Residue-level effects of substitutions in a 65-residue minibinder against a bacterial four helix bundle protein

The surface covered by the binder combines two kinds of terrain. One is the flexible start of the target chain, a short loop with oily and aromatic side chains. The other is a helical face where polar and charged residues lie beside small and greasy ones. The target is a four helix bundle protein from Bacteria, and the sequence used may be one domain of it. Every structure and every outcome below is computed by a structure prediction model; none has been tested at the bench. Whether any of these designs binds in reality is unknown.

Target sequence: MPVYKNFEDLPVWKISKDLAVEIYQVTKGEKFRKDYALVDQIRRAAISVSSNIAEGFERGSKKEFIQFLYIAKGSLGEVRSQLQVCFELGYINKEKLNTLLSQAYDLSNQLGAFISSIKKRIKI

Starting binder sequence: DNEIIEEILEIMEKAMEIIRKRIRKLEDKIEKNGDDAKDELKKLKKIQKKLYKIYYFPQVYLIDQ

The two are predicted to dock like this:
């Protein structure tokens, strides 16, 4: 059976890394130029998603992995909240907001399915 | 063996992409037209959640050795 040898092999990590990159690209937009505080917060939240998935993987127990995966889901909640603020401030349009929200919700659902799968493994 | 599991996962990833694209189209349609496709959207999101459950169930065994 194949073994995930590295966190880079995890689908949820790959998706989270791509989302973080997209958040960086979006926040380079001219309308974000002087809002250092919001840009810093949303970028940190986006990076924290992939960072917590990676850290949970590198820890030696499934129980710790679940904890870090929940933290990653929490960081996605921060990203979603901050995207709404970006839209209300006029930094992104509705179409960009909906695209990014859809990606964040989709990743959160996949993390939930992954956590559920790990929890079932522990009970066995 | 591993090739069969990887092939099945690849097929499931394609199915997940199709469902995700359909959900986005319905979300856009509802926002632009006020279309009452909310029931279809709920149904697709429920299917998507079940598909993710199936997709991720075997993957925990890939990290367990």
């Amino acid at each position: 059976m194949p073994v995930y040898k590295n966190f880079e092999d995890l689908p949820v990590w790959k998706i989270s890394k791509d989302l973080a990159v997209e958040i960086y690209q979006v926040t380079k937009g001219e309308k974000f130029r002087k809002d250092y505080a919001l840009v810093d917060q949303i970028r940190r939240a986006a990076i924290s998603v992939s960072s917590n998935i990676a850290e949970g993987f590198e820890r030696g127990s499934k129980k710790e992995f679940i904890q870090f995966l929940y933290i990653a889901k929490g960081s996605l909640g921060e990203v979603r909240s901050q995207l709404q603020v970006c839209f209300e401030l006029g930094y992104i349009n509705k179409e960009k907001l909906n695209t990014l929200l859809s990606q964040a919700y989709d990743l959160s659902n996949q993390l939930g399915a992954f956590i559920s799968s790990i929890k079932k493994r522990i009970k066995i | 063996d591993n090739e069969i599991i990887e092939e099945i996962l690849e097929i499931m990833e394609k199915a997940m992409e199709i469902i995700r694209k359909r959900i986005r189209k319905l979300e856009d349609k509802i926002e632009k037209n006020g279309d009452d496709a909310k029931d279809e959207l709920k149904k697709l999101k429920k299917i998507q959640k079940k598909l993710y459950k199936i997709y991720y169930f075997p993957q925990v065994y890939l990290i367990d050795q």

On the target, the loop portion of the site runs from M1 to K5 and includes L10. The helical portion includes P11 and V12, then F57, K62 and F65, and a long series of residues between E95 and R121. The binder meets these with two helices. In its first helix, N2 and I5 lie near target M1, R20 forms a salt bridge with D106, and E31 pairs with K94 and N98. The second helix supplies most of the contacts. Y52 reaches D106, N109 and Q110; Y56 sits among V12, Q110, A113 and F114; and Q59, L62 and I63 gather around Y4. Near the end of the chain, D64 forms salt bridges with K62 and R121. This starting design serves as the first current lead, and each candidate is compared with the lead at that point.

The first candidate carries Q59N. In the current lead, Q59 on the second helix hydrogen-bonds to target Y4 and also rests against Y4 and P11. The substitution keeps the amide group but shortens the side chain. The candidate ranks far lower, and the lead is unchanged. The model gives no reliable placement for N59, so its new contacts cannot be read. A plausible reason is that the shorter side chain cannot fill the space near Y4 and P11.

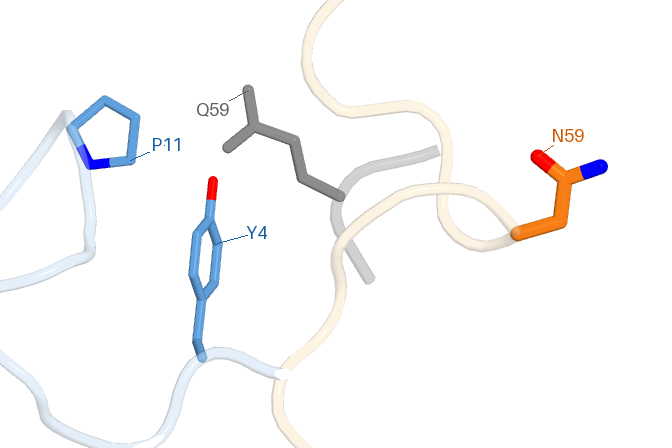
Close-up of Q59N, laid onto the earlier design's pose, with the old side chain in gray, the new one in orange and target residues Y4 and P11 in blue. The close-ups each come from a single predicted structure, whose polar contacts are dashed; the text goes by what most predictions agree on, which may be fewer bonds.

The next candidate carries E6I, on the first helix. E6 has only a slight contact with target P2, and its negative charge has no partner there. With isoleucine, the design is predicted to bind more tightly, and E6I becomes part of the current lead. I6 now sits firmly against P2, while N2 gives up its contact with M1. The likely reason is that an oily side chain suits proline better than a charged one does.

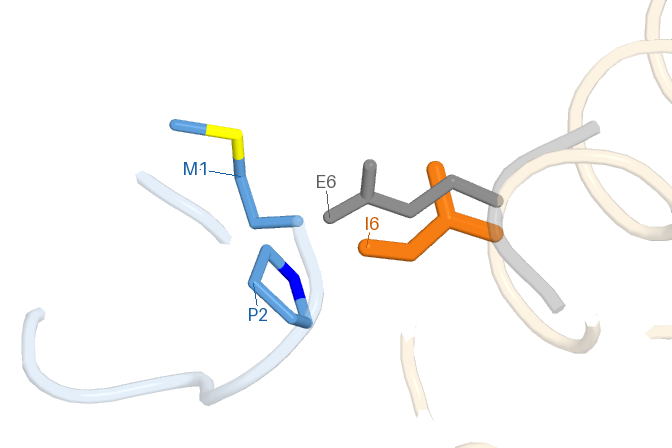
Close-up of E6I, with target residues M1 and P2.

R20K exchanges one positively charged residue for another. R20, on the first helix, forms a salt bridge with target D106. The predicted effect is neutral, and the lead stays as it is. K20 keeps the salt bridge and also lies against D106. Retaining the positive charge opposite an acidic residue probably explains why so little changes.

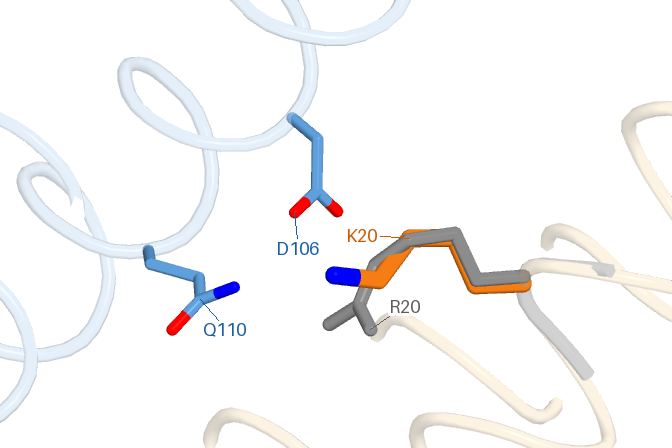
Close-up of R20K, with target residues D106 and Q110.

In R24W, a large aromatic ring replaces an arginine that makes only light contact with target S102. This candidate ranks lower than the current lead and is not carried forward. W24 finds just a marginal contact with T99, and at the other end of the binder I63 loses its contact with F57. The bulky, mostly nonpolar ring seems to gain little beside small polar residues such as S102 and T99.

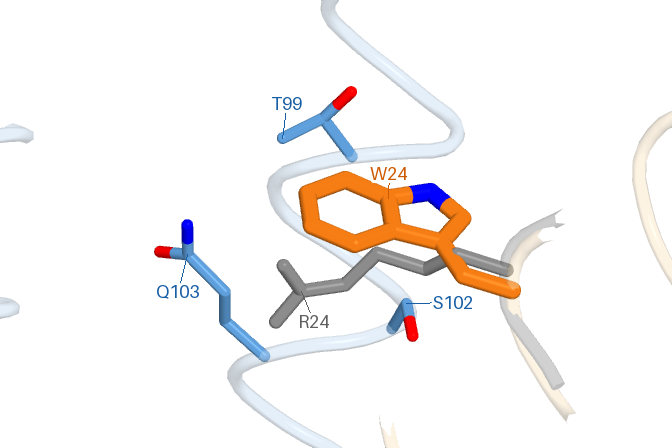
Close-up of R24W, with target residues T99, S102 and Q103.

L62V trims a side chain near the end of the second helix. L62 lies against target Y4, and its backbone hydrogen-bonds to the backbone of that same residue. The candidate is predicted to bind more weakly, so the lead keeps L62. V62 touches V3 instead of Y4. I63 also loses its contacts with Y4 and F57, although N2 regains M1. The smaller side chain may be costing the design its hold on Y4 in this context.

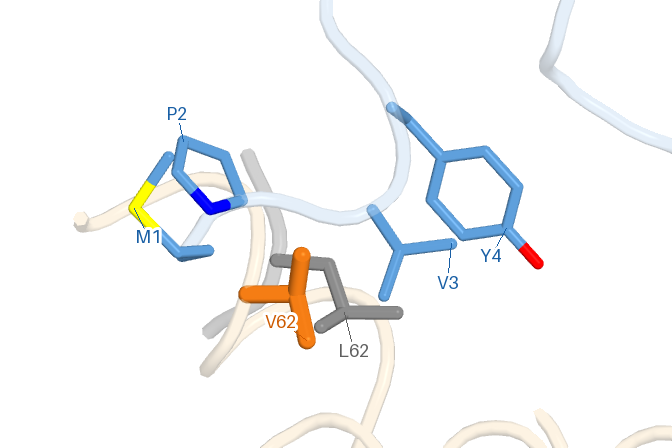
Close-up of L62V, with target residues M1, P2, V3 and Y4.

The following candidate joins two substitutions, Y52L/Q65I. Y52 hydrogen-bonds to target D106 and Q110 and lies against D106, N109 and Q110, whereas Q65, the final residue, has no lasting contact with the target. The predicted effect of the pair is negative, and neither change is kept. L52 still touches N109 and Q110 but makes no hydrogen bond. I65 gains contacts with F57, G60, K62 and F65, plus a backbone hydrogen bond to K62. Elsewhere, Q48 loses its hydrogen bond to D106, and D64 loses its salt bridges with K62 and R121. This candidate alone cannot divide the effect between its two substitutions.

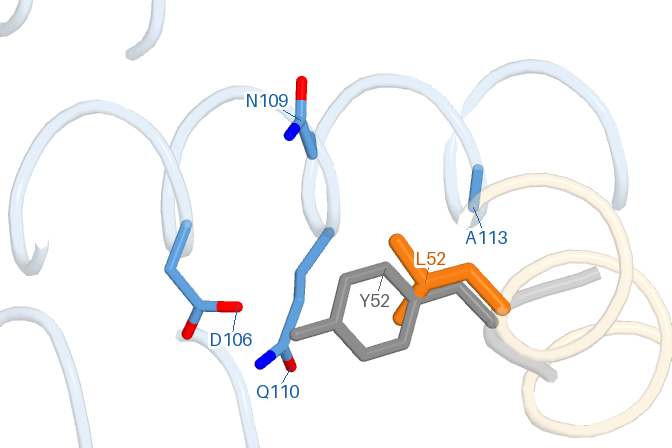
Close-up of Y52L from the Y52L/Q65I candidate, with target residues D106, N109, Q110 and A113.

Y52L is then made alone, again replacing the tyrosine that hydrogen-bonds to D106 and Q110. On its own it also ranks lower, and Y52 remains in the lead. L52 keeps contact only with N109, while Q48 loses its hydrogen bond to D106 and Y55 its contact with P11. Leucine is oily but cannot hydrogen-bond through its side chain, which likely matters beside the polar residues D106 and Q110.

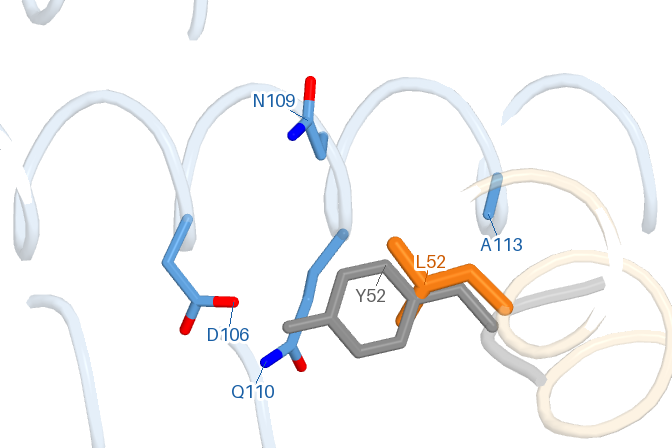
Close-up of Y52L made alone, with target residues D106, N109, Q110 and A113.

Y52T tests the same position with a side chain that keeps a hydroxyl group but has no ring. The tyrosine it replaces touches D106, N109 and Q110, with hydrogen bonds to the first and last. The candidate is predicted to bind far more weakly, and the lead is retained. T52 has no dependable modelled position against the target. A hydroxyl group alone appears insufficient when the size and ring of tyrosine are gone.

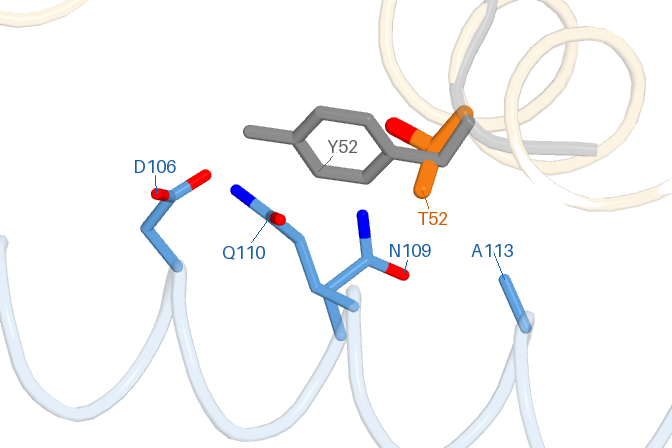
Close-up of Y52T, with target residues D106, N109, Q110 and A113.

Y52A/L62F changes two positions on the second helix. Y52 has the contacts with D106, N109 and Q110 just described; L62 rests on Y4 and shares a backbone-to-backbone hydrogen bond with it. This pair ranks far below the current lead and is set aside. Neither A52 nor F62 is placed with confidence. Removing the tyrosine side chain may well contribute, but no candidate isolates either substitution, so the share of each is unknown.

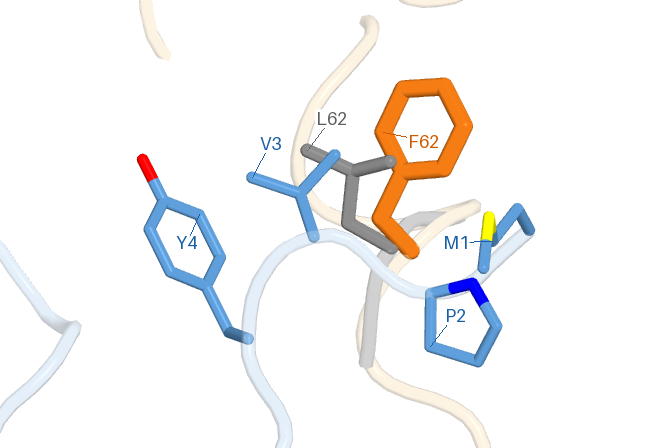
Close-up of L62F from the Y52A/L62F candidate, with target residues M1, P2, V3 and Y4.

L62Q puts a polar side chain where leucine meets Y4. The predicted effect is negative, and the lead still has L62. The contact list looks fuller: Q62 touches M1, P2 and Y4 and keeps the backbone hydrogen bond, while N2 and I5 both gain M1. Only the contact between I63 and F57 is lost. More contacts therefore do not mean a better prediction here, possibly because a polar amide is a poor match for these largely oily neighbors.

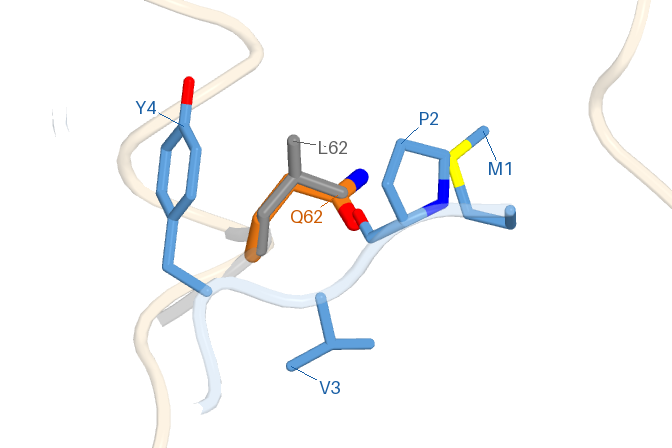
Close-up of L62Q, with target residues M1, P2, V3 and Y4.

K49R/F57H alters two further positions on the second helix. K49 has a faint contact with target N109, and F57 of the binder makes a backbone hydrogen bond to S117. The pair ranks level with the current lead, which is left unchanged. R49 has no lasting contact, and H57 retains only a light touch on S117. Since the two substitutions are tested together, small effects in opposite directions could be hidden.

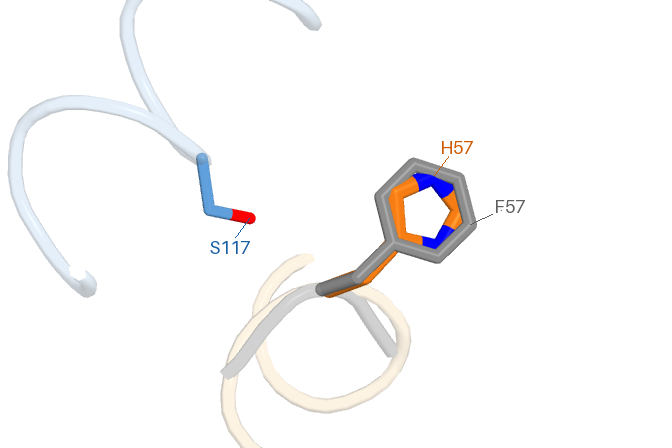
Close-up of F57H from the K49R/F57H candidate, with target residue S117.

I6L revisits the first helix, where I6 of the current lead rests against target P2. The prediction is essentially unchanged, and I6 stays. L6 meets V3 rather than P2. Both side chains are oily and similar in size, which probably makes them interchangeable beside this greasy loop.

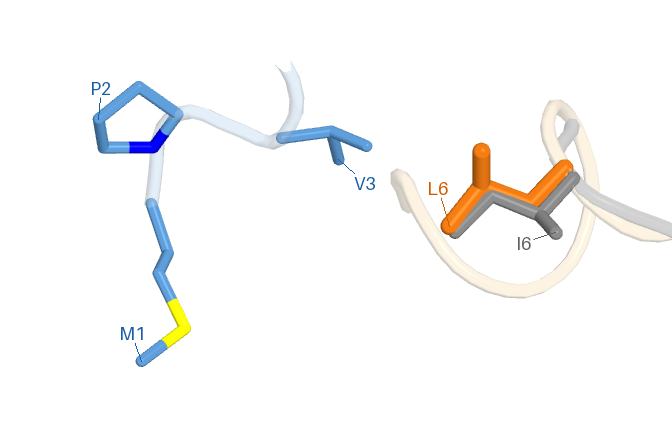
Close-up of I6L, with target residues M1, P2 and V3.

Y56I/L62V pairs a change at a central tyrosine with one already seen alone. Y56 touches V12, Q110, A113 and F114, hydrogen-bonds to Q110 and makes a backbone hydrogen bond to S117; L62 sits on Y4. The candidate is predicted to bind far more weakly, and both original residues remain. Neither new side chain has a trustworthy placement. L62V alone causes a smaller drop against this same lead, so Y56I probably adds to the damage, perhaps through loss of the aromatic ring and hydroxyl group.

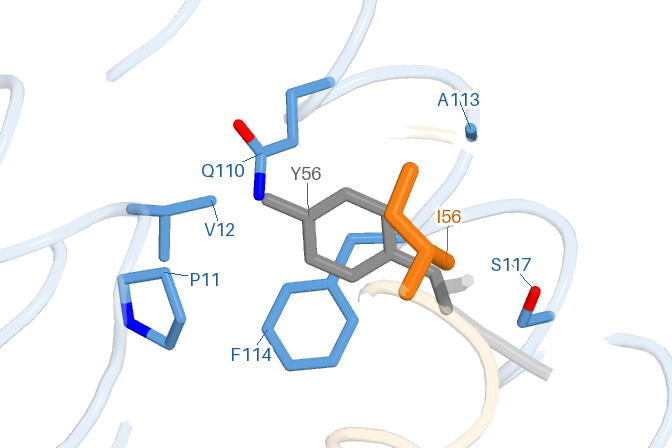
Close-up of Y56I from the Y56I/L62V candidate, with target residues P11, V12, Q110, A113, F114 and S117.

In E27Y, an aromatic residue replaces a glutamate on the first helix that only grazes target S102. This candidate ranks lower, and the lead keeps E27. Y27 has no lasting contact with the target. The larger ring evidently finds no partner in the model, but losing so slight a contact does not fully explain the drop.

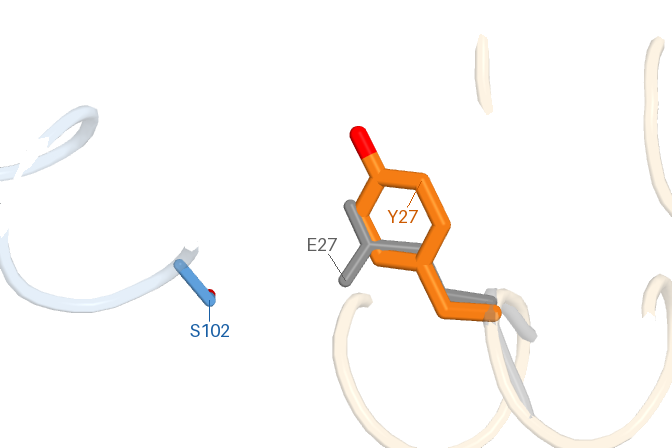
Close-up of E27Y, with target residue S102.

I63M exchanges one oily side chain for a longer, more flexible one. I63, near the end of the second helix, touches target Y4, L10, F57 and F114. The candidate is predicted to bind more tightly, and the current lead now carries E6I and I63M. M63 keeps all four contacts and adds F65. E27 gains a hydrogen bond to S102 and V60 a contact with F114, while Y56 loses its backbone hydrogen bond to S117 and Q59 its hydrogen bond to Y4. Methionine's reach probably suits this oily, aromatic pocket.

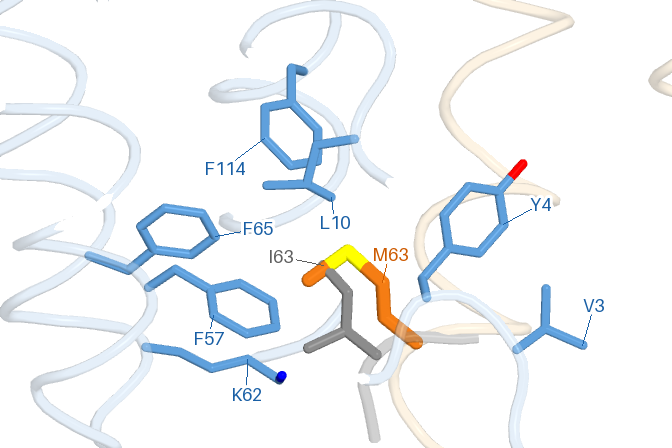
Close-up of I63M, with target residues V3, Y4, L10, F57, K62, F65 and F114.

E17D shortens an acidic side chain on the first helix that has no lasting contact with the target. It has no clear predicted effect, and the lead stands. D17 does not contact the target either. With the charge preserved and no partner to lose, a flat result is unsurprising.

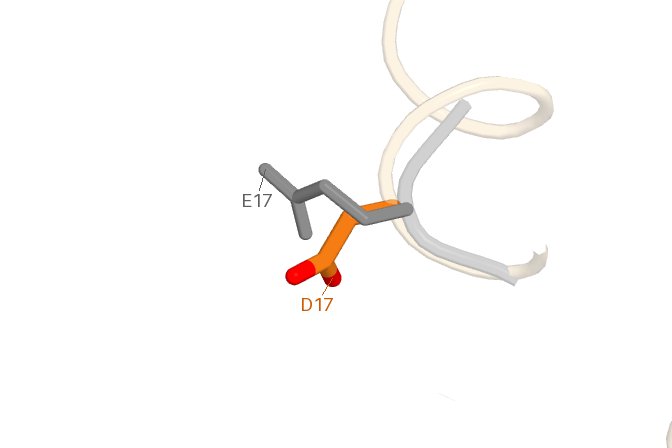
Close-up of E17D, where no target residue is close enough to be drawn.

I5Q replaces an oily residue on the first helix with a polar one. In the current lead, I5 has no steady contact with the target. Even so, the candidate ranks far lower and is not adopted. Q5 also lacks a steady contact; elsewhere Y61 gains R121 and E27 loses its hydrogen bond to S102. These contacts do not account for so large a drop. One possibility is that the polar side chain disturbs the binder's own packing.

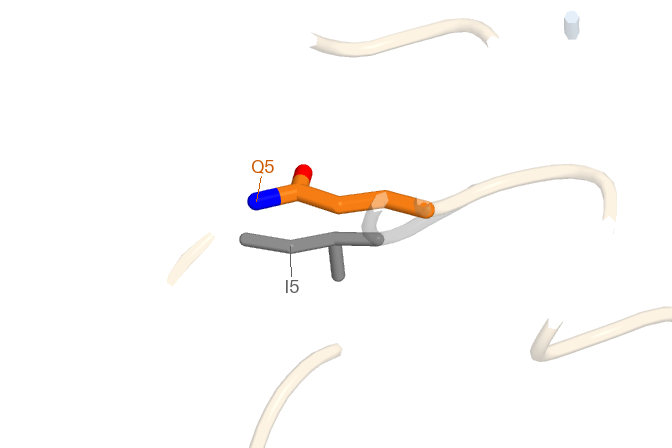
Close-up of I5Q, where no target residue is close enough to be drawn.

Y61E places a negative charge near target R121, which Y61 touches only lightly. The predicted effect is negative, and Y61 is kept. E61 does form a salt bridge with R121, and Q59 gains a hydrogen bond to Y4 and a contact with P11. In exchange, R24 and E27 both lose their contacts with S102. The new charge pair evidently does not compensate for everything else that changes, and the contacts do not show which loss matters most.

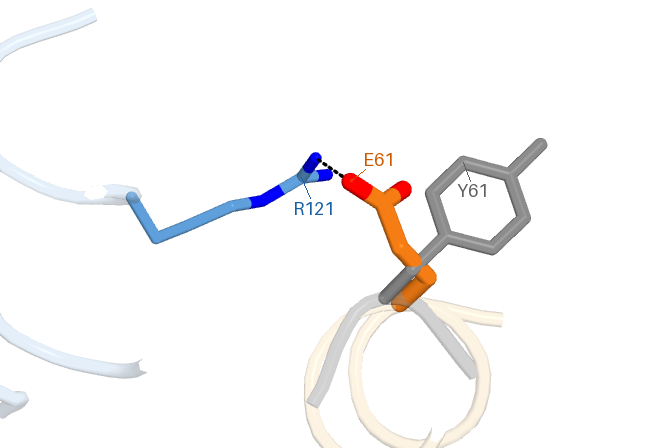
Close-up of Y61E, with target residue R121.

Q59L/L62V changes two neighbors of target Y4 together. In the current lead, Q59 and L62 both lie against that tyrosine. The pair ranks higher, and both substitutions join the lead. L59 and V62 each keep contact with Y4, and V62 adds a backbone hydrogen bond to K5. On the first helix, I6 and L9 also reach Y4 and E10 reaches P2, while R24 loses its contacts with T99 and S102. An oilier surface around the aromatic Y4 is a likely reason. L62V is unfavorable alone in an earlier lead that still has I63, so its benefit here may depend on its partners, and the credit cannot be divided.

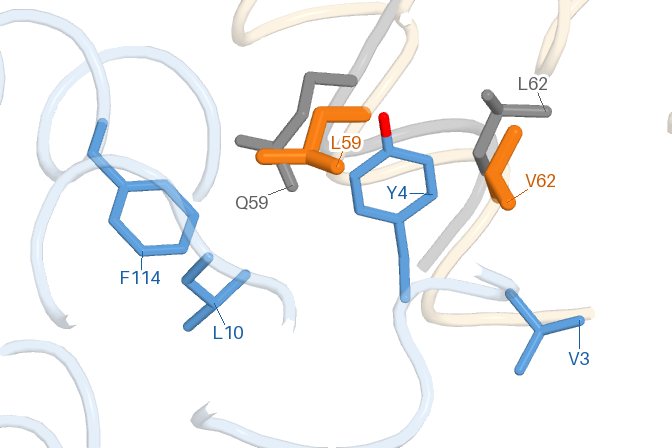
Close-up of Q59L/L62V, with target residues V3, Y4, L10 and F114.

The best design overall is this one, carrying E6I, Q59L, L62V and I63M. It is predicted to bind far more tightly than the starting design, and its modelled interface is confident.

Final binder sequence: DNEIIIEILEIMEKAMEIIRKRIRKLEDKIEKNGDDAKDELKKLKKIQKKLYKIYYFPLVYVMDQ

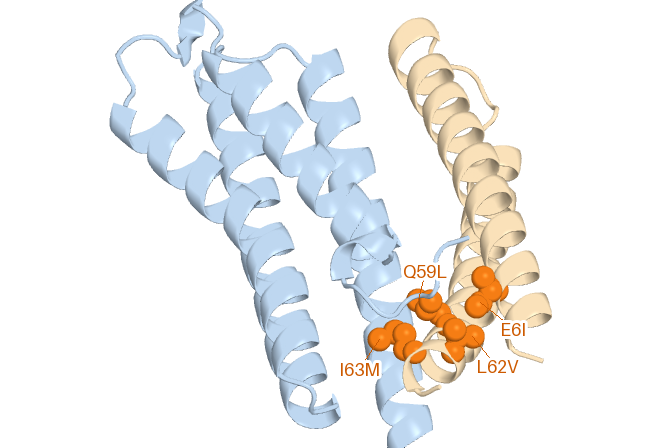
The whole final complex, with the target in pale blue, the binder in pale orange and the side chains that differ from the start shown as orange spheres.

In this final model, the target appears to want an oily cluster at one end of the site and well-placed tyrosines at the other. Around target M1, P2 and Y4, the predictions favor oily side chains at binder positions 6, 59, 62 and 63. Isoleucine and leucine perform alike at position 6, and methionine is preferred over isoleucine at 63. At 59, asparagine is strongly disfavored; leucine is favored only as tested beside L62V. Position 62 depends on context: valine is unfavorable alone but acceptable with Q59L and I63M in place, and glutamine is unfavorable.

Along the helical face, Y52 is the clearest anchor. It hydrogen-bonds to D106 and Q110, and every replacement tried lowers the prediction, though alanine is tested only in a pair. A side chain that is both aromatic and able to hydrogen-bond seems to be needed. Y56 probably has a similar role near Q110 and F114, with less certainty because its only replacement comes with L62V. V60 against F114 and I118, and D64 paired with K62 and R121, also belong to the final interface, but neither is varied directly.

The predictions advise against large aromatic residues at positions 24 and 27, near the small polar residue S102, and against glutamate at 61, even though it pairs with R121. They also favor keeping I5 oily despite its lack of a steady target contact. Position 20 tolerates either arginine or lysine opposite D106, and position 17 tolerates either acidic residue. The broader lesson is to match oily side chains to the greasy loop, keep the tyrosines that serve the polar helical face, and not judge a substitution by its number of contacts alone.